Designing a minibinder against an acylphosphatase

The target is an acylphosphatase from a Nitrospirota bacterium.

Target sequence: MRSGRRCRRFKSSRPDQIQRRHRLTSTWLPVASLPQPRELVAAEIVVSGDVQGVGYRAFTQRAAKELGLSGWVRNLYDGRVQVEVEGPRAKVEELLARLRRGPSLAEVTDVSVTWKTPTGSAQGFTIF

Starting binder: QPMSPAETLREVREAFIEVLNAIIAVKKRQGQDIAEVLRLLDSAKAGRITEELVRSMFNHAGELSDEGKERFSDAANLFEMYLAAQ

Predicted complex (target, then binder):
């Protein structure tokens, strides 16, 4: 991947996500599988396809509650579904995997993710 | 007959004010701080309806009734349609 942009070293800082590892430079590949047990992230997720009127919002709420994630989900006027979510990175990644499959009646054609700084403001997971 | 852009934005503004007042009522009943929501209400009353305002309202709207949540989501979608038409 990616390139597109230039690759940077690790990366450091803290800041944007990118970096979280400073002491294992020569064995970085194996460390990539270690969990980041409490890194909190936030994401805006937009789901495209045949995803309204098929139980997608209820499916999303159930998955988020099972994963202990906070946020909300709503239908967009153009037929897409918007999800805002906060929680541990590993759990948000699991939610993304479930959203890419969707409930049985949905046909998901794209899942777009924009990572954001957590606000800490949401409690529970709401359907709008 | 389709609404003009000005009529659409007025309907959005009126709906957002209604929703913000409902949020304030819920937060007051729960003893929660309302200062930020009051600022959002002032912005809506002044006609400053932006995507940032909408996102901030979603962060505060989770304790509304199901009817209030649906009212807000419909108004947010009307605003997004207004923006897409500009």
């Amino acid at each position: 991947m990616r390139s597109g942009r230039r690759c940077r070293r690790f990366k450091s800082s803290r800041p944007d996500q990118i970096q979280r590892r400073h002491r294992l430079t020569s064995t970085w590949l194996p460390v990539a599988s270690l969990p980041q047990p409490r890194e909190l992230v936030a994401a805006e997720i937009v789901v495209s396809g045949d995803v309204q009127g098929v139980g997608y919002r209820a499916f999303t709420q159930r998955a988020a509650k099972e994963l202990g994630l906070s946020g909300w989900v709503r239908n967009l006027y153009d037929g897409r579904v918007q999800v805002e979510v906060e929680g541990p990175r590993a759990k948000v990644e699991e939610l993304l995997a479930r959203l890419r499959r969707g409930p049985s009646l949905a046909e998901v054609t794209d899942v777009s993710v924009t990572w954001k700084t957590p606000t800490g403001s949401a409690q529970g997971f709401t359907i709008f | 007959q389709p609404m003009s852009p000005a009529e659409t934005l007025r309907e959005v503004r009126e709906a957002f004010i209604e929703v913000l007042n409902a949020i304030i009522a819920v937060k007051k009943r729960q003893g929660q701080d309302i200062a930020e929501v009051l600022r959002l209400l002032d912005s809506a009353k002044a006609g400053r309806i932006t995507e940032e305002l909408v996102r901030s309202m979603f962060n505060h709207a989770g304790e509304l009734s199901d009817e209030g949540k649906e009212r807000f989501s419909d108004a947010a979608n009307l605003f997004e349609m207004y923006l897409a038409a500009q």

All structures and outcomes here are computed, and none has been checked by experiment.

1. The first step is A61V/S73D. Binder A61, in a loop, rests against target F128, while S73, in helix 4, only grazes it. The predicted verdict is strongly destabilizing for binding. The variant has no reliable placement on the target, so the starting design remains the parent, the design that receives the next edits. Extra bulk or charge beside the aromatic ring may be responsible.

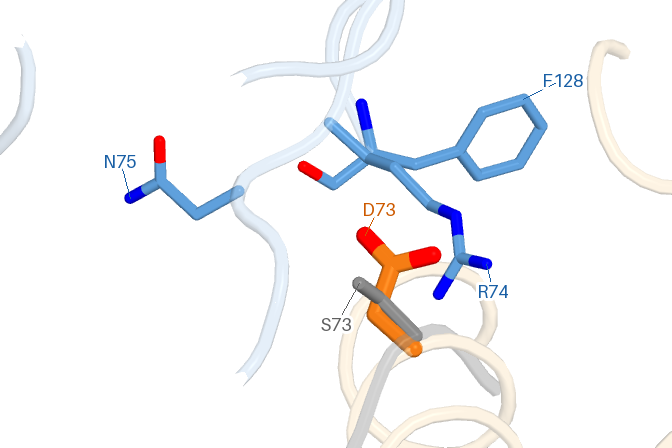
Binder S73D overlaid on the parent's pose near target R74, N75 and F128, with the old side chain gray, the new one orange and target residues blue. Dashes in these pictures mark polar contacts in a single prediction; a bond that most other predictions lack is treated as absent in the text.

2. In N77Q/E80F, both edits lie in helix 4. Binder N77 lightly touches target R74, N75 and Y77, and E80 lies against target Y77. Versus the parent, the variant is predicted to bind worse, and it is dropped. Q77 now leans on target Y77, and F80 on target R74. Losing an acid near that arginine may cost more than the new packing returns.

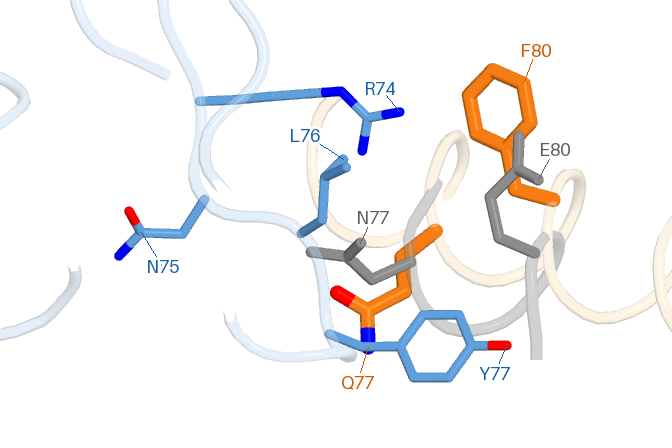
Binder N77Q/E80F with target R74, N75, L76 and Y77.

3. S73P/E80M replaces the serine at the edge of target F128 and the glutamate on target Y77. In the model, this appears to impair binding severely. No dependable complex emerges, and the parent stays. Proline lacks the backbone NH that a helix needs and may distort helix 4, though the acid is lost as well.

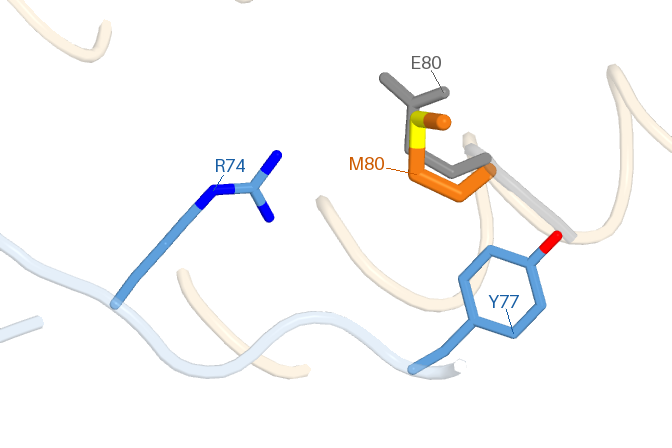
Binder E80M overlaid on the parent's pose, with target R74 and Y77.

4. A61G/F72L alters two binder neighbors of target F128: A61 packs against it, and F72 in helix 4 hardly reaches it. With these edits, the binder is predicted to bind much more avidly, and the variant becomes the parent. L72 now packs against F128, while G61 barely meets it. Smaller residues may let the ring settle closer to helix 4, but neither edit can be credited alone.

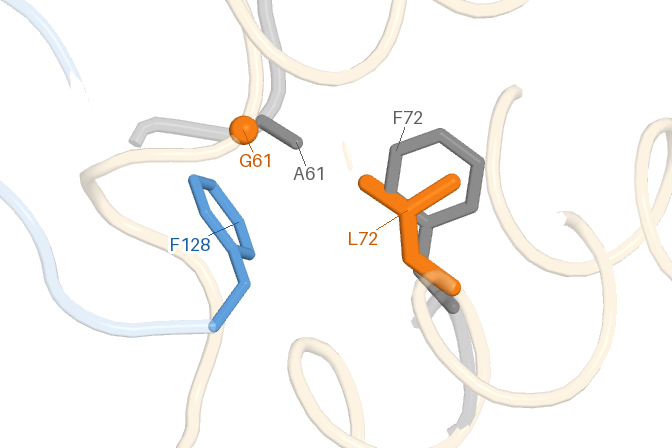
Binder A61G/F72L around target F128.

5. Next is K69A/S73V, in helix 4. Binder K69 lies across target T126 and F128, and S73 now skims R74, N75 and F128. The variant is predicted to bind far less avidly than the parent. It finds no convincing pose and is discarded. Alanine probably cannot reach the surface that lysine covers, and branched valine may crowd position 73.

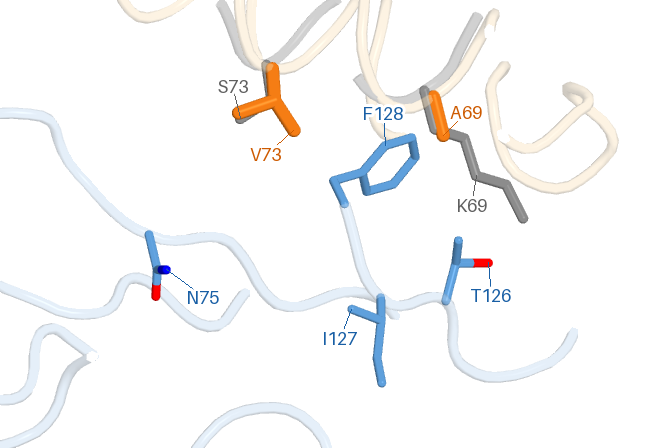
Binder K69A/S73V overlaid on the parent's pose, with target N75, T126, I127 and F128.

6. This step makes N77Q/E80R. In the current parent, binder N77 hydrogen-bonds to target R74 and the backbone of N75 and Y77, and packs against L76 and Y77. Binder E80 forms a salt bridge with target R74 and touches Y77. The computed verdict is heavily destabilizing for binding, with no trustworthy pose, so the parent stands. Arginine would put like charges together, and the longer glutamine may misplace the hydrogen-bonding amide.

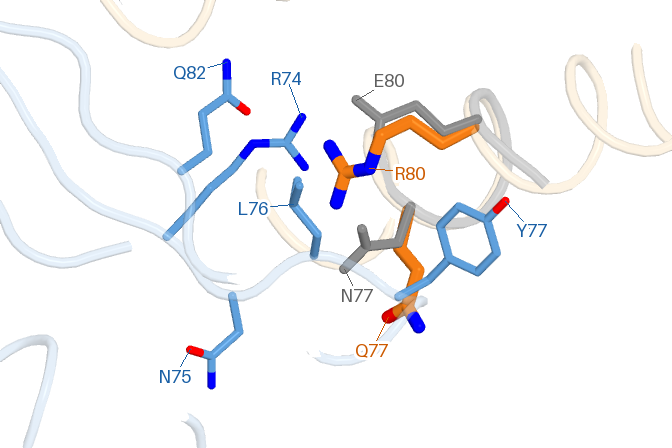
Binder N77Q/E80R overlaid on the parent's pose, with target R74, N75, L76, Y77 and Q82.

7. R55K/N59V moves to helix 3. Binder R55 rests on target E84, near the positive K116, and N59 hydrogen-bonds to target W72. Against the parent, predicted binding is far worse. The model cannot place the variant securely, and it is set aside. Valine cannot make that hydrogen bond, and lysine keeps the charge but lacks arginine's reach and flat head; either could matter.

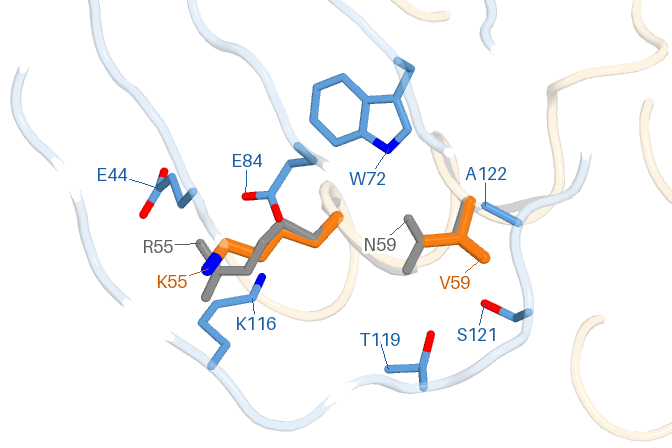
Binder R55K/N59V overlaid on the parent's pose, with target E44, W72, E84, K116, T119, S121 and A122.

8. R55D/E80I changes the binder's arginine on target E84 and its glutamate paired with target R74. As modeled, the pair appears to weaken binding greatly. No credible pose remains, and neither edit is kept. Aspartate would likely repel E84, while isoleucine leaves R74 without its partner.

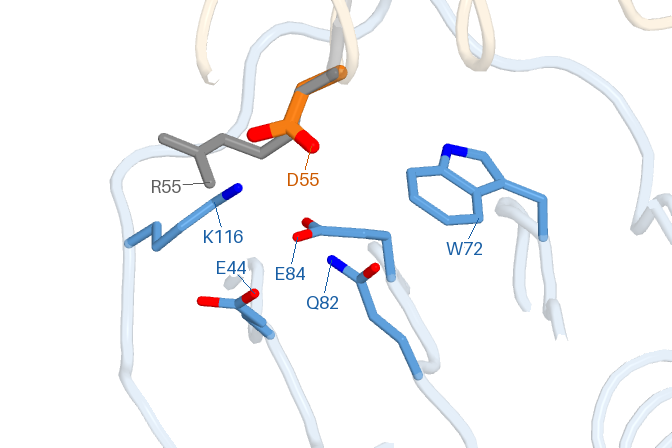
Binder R55D overlaid on the parent's pose, with target E44, W72, Q82, E84 and K116.

9. K69R/E80D edits the lysine lying on target T126 and F128 and the glutamate that contacts target R74 and Y77. With this pair, the binder is expected to bind more avidly, and the variant becomes the parent. R69 packs against F128 and adds a hydrogen bond to the backbone of target I127. D80 retains the salt bridge and the Y77 contact, and binder S73 now packs against F128. Arginine's hydrogen bond is a plausible source of the gain, but the shorter acid may also help.

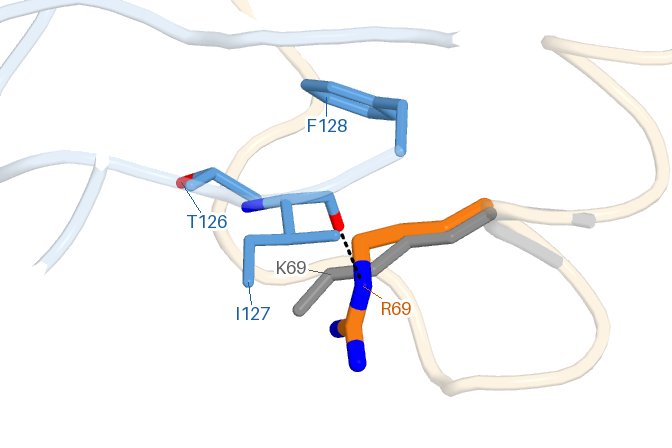
Binder K69R with target T126, I127 and F128.

10. In F58I/G61Y, the helix 3 phenylalanine being replaced sits against target W72, R74 and F128, and the loop glycine just brushes F128. The variant is computed to bind much less avidly than the parent. Its placement is uncertain, and it is dropped. Isoleucine lacks a broad face for these flat side chains, and tyrosine may not fit where glycine sits.

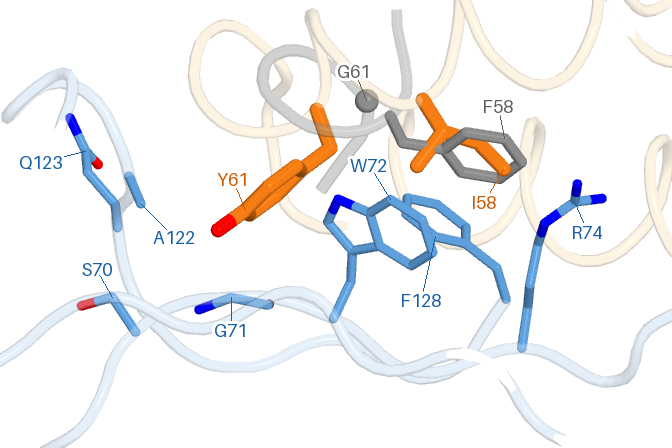
Binder F58I/G61Y with target S70, G71, W72, R74, A122, Q123 and F128.

11. F58H/M81V changes the same phenylalanine along with binder M81, which lies on target Y77 from helix 4. The prediction is sharply destabilizing for binding. No reliable complex forms, and the parent stays. Histidine's ring is smaller and more polar, and valine may be too short to reach the tyrosine.

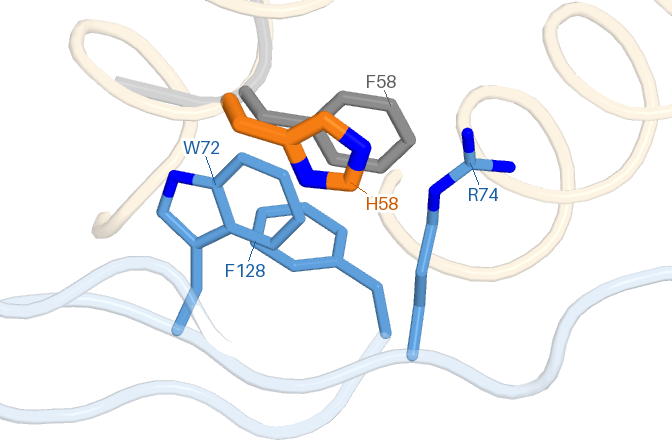
Binder F58H overlaid on the parent's pose, with target W72, R74 and F128.

12. Now comes R55Q/A76F. In this parent, binder R55 forms salt bridges with target E44 and E84, still near K116, and A76 in helix 4 grazes target R74. Versus the parent, the variant is predicted to bind far worse. It lacks a dependable pose and is discarded. Neutral glutamine cannot form salt bridges, and a large ring at 76 may crowd R74.

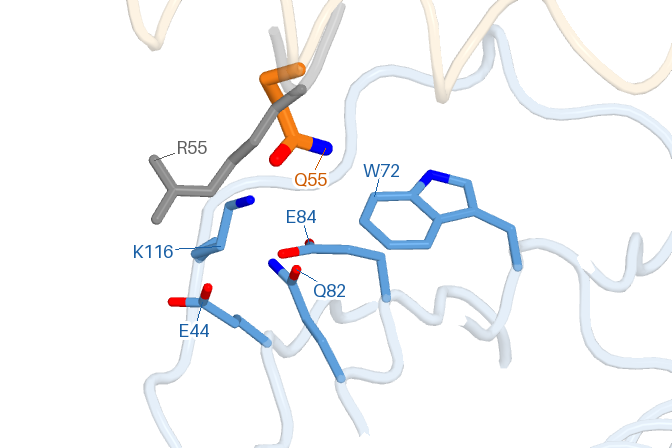
Binder R55Q with target E44, W72, Q82, E84 and K116.

13. R55M/A84D replaces that salt-bridging arginine and binder A84, a helix 4 residue at the fringe of target Y77. The model suggests that this badly impairs binding. It gives no secure placement, so the parent is kept. Methionine offers length without charge, which probably suits the target's glutamates poorly, though the new aspartate may contribute.

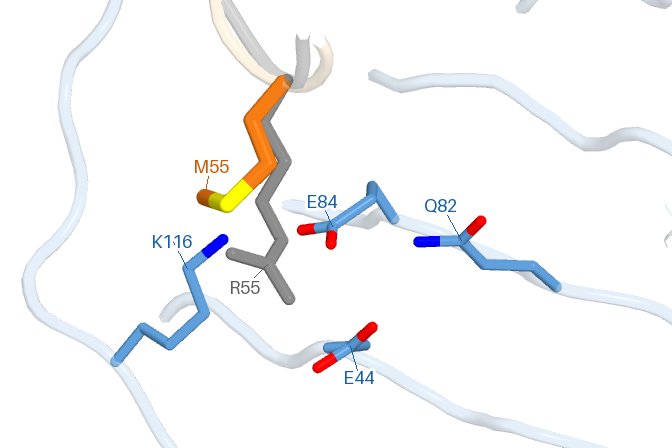
Binder R55M overlaid on the parent's pose, with target E44, Q82, E84 and K116.

14. N59V/N77F exchanges two binder asparagines. N59 hydrogen-bonds to target W72; N77 bonds to the backbone of target N75 and Y77 and packs against L76 and Y77. With these edits, the binder is expected to bind far less avidly, and the parent stands. The variant still docks, but V59 only skims target W72 and S121, and F77 keeps the packing without the hydrogen bonds. Binder A84 gains contact with target Y77, while R69 loses its bond to target I127. Packing seems a poor substitute for these polar contacts.

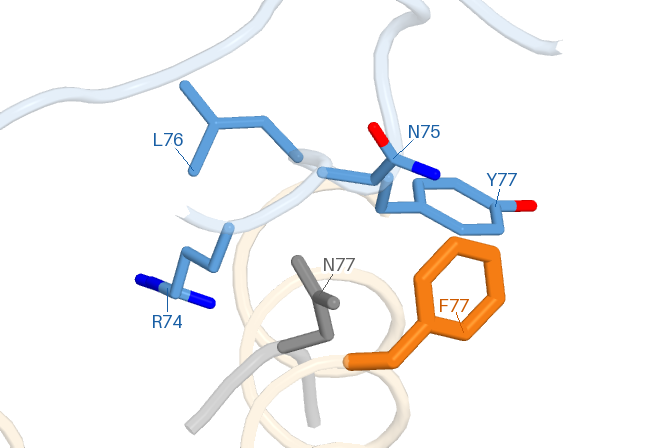
Binder N77F with target R74, N75, L76 and Y77.

15. F58L/M81F edits the binder's ring against target W72, R74 and F128 and its methionine on target Y77. The variant is predicted to bind much less avidly than the parent and is set aside. Both new residues keep the old partners, so their own contacts do not explain the drop. Elsewhere, binder R69 loses its bond to target I127, and binder N77 loses its bond to target N75 and its contact with L76. The altered shapes may shift the whole binder.

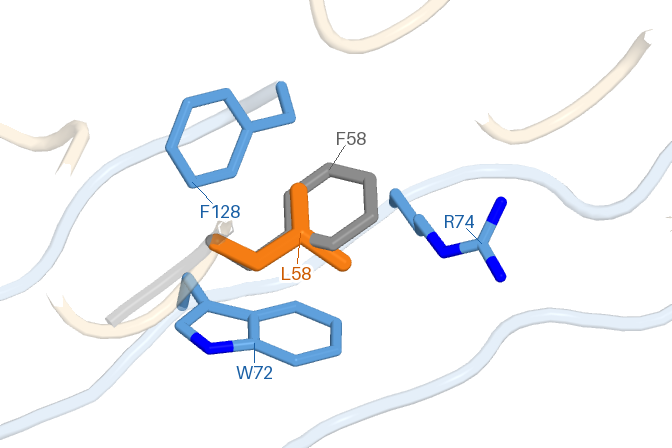
Binder F58L with target W72, R74 and F128.

16. F58V/S73D changes two binder residues that pack against target F128, with F58 also covering W72 and R74. The modeled verdict is strongly destabilizing for binding. No convincing pose is found, and the parent remains. Valine probably leaves a gap, and aspartate brings a charge up to a nonpolar ring.

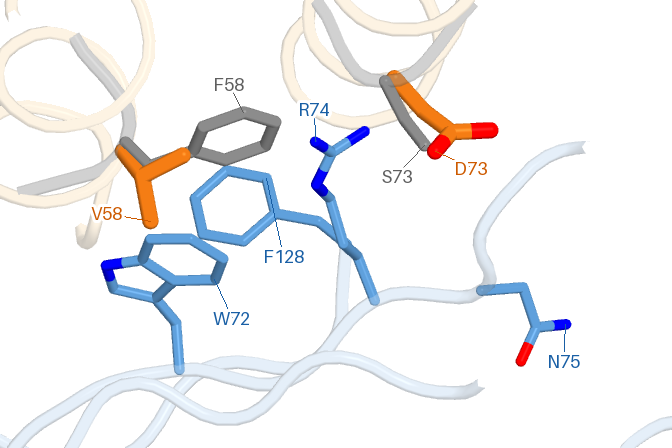
Binder F58V/S73D overlaid on the parent's pose, with target W72, R74, N75 and F128.

17. G61D/S73A replaces the loop glycine that brushes target F128 and the serine packed against it. Compared with the parent, the variant is predicted to bind far worse. It has no reliable placement and is dropped. Position 61 may have no room for aspartate, although the loss of serine's hydroxyl could also matter.

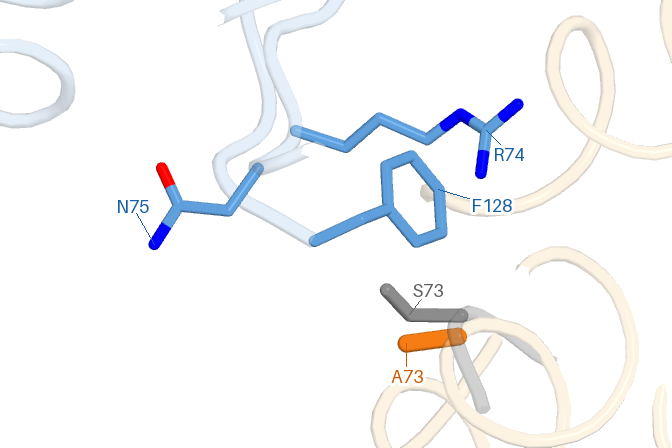
Binder G61D/S73A at position 73, overlaid on the parent's pose, with target R74, N75 and F128.

The best design comes from step 9 and carries A61G/K69R/F72L/E80D. Its interface is modeled with confidence, and it is predicted to bind far better than the starting design.

Final binder: QPMSPAETLREVREAFIEVLNAIIAVKKRQGQDIAEVLRLLDSAKAGRITEELVRSMFNHGGELSDEGRERLSDAANLFDMYLAAQ

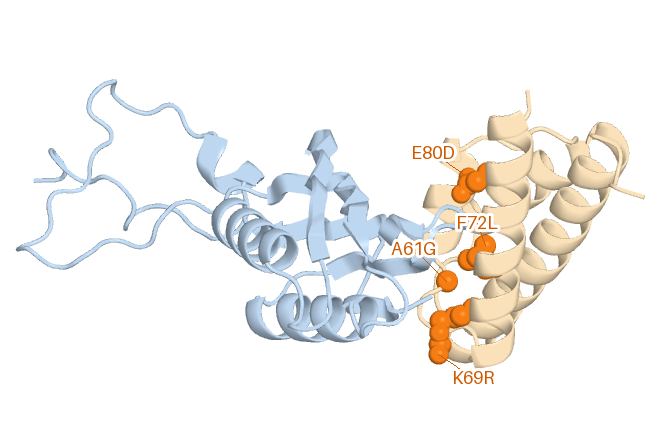
The final complex, with the target pale blue, the binder pale orange and the side chains that differ from the start as orange spheres.

Because every step pairs two edits, preferences at single positions are inferences. Around target F128, the predictions favor close nonpolar packing: phenylalanine at binder 58, which also covers target W72 and R74, and leucine at 72, with glycine at 61 and serine at 73. At the other end of helix 4, they favor methionine at 81 against target Y77.

The favored polar contacts are equally specific. Binder R55 pairs with target E44 and E84, and an acid at 80, aspartate in the best design, pairs with target R74. Binder N59 hydrogen-bonds to target W72, R69 to the backbone of target I127, and N77 to the backbone of target N75 and Y77.

The predictions argue against bulk at binder 61, smaller side chains at 58, replacing S73, and removing or reversing the charges at 55 and 80. They also disfavor trading the hydrogen-bonding asparagines for hydrophobic residues. Even similar side chains need checking, since a variant can keep its local contacts while losing hydrogen bonds elsewhere.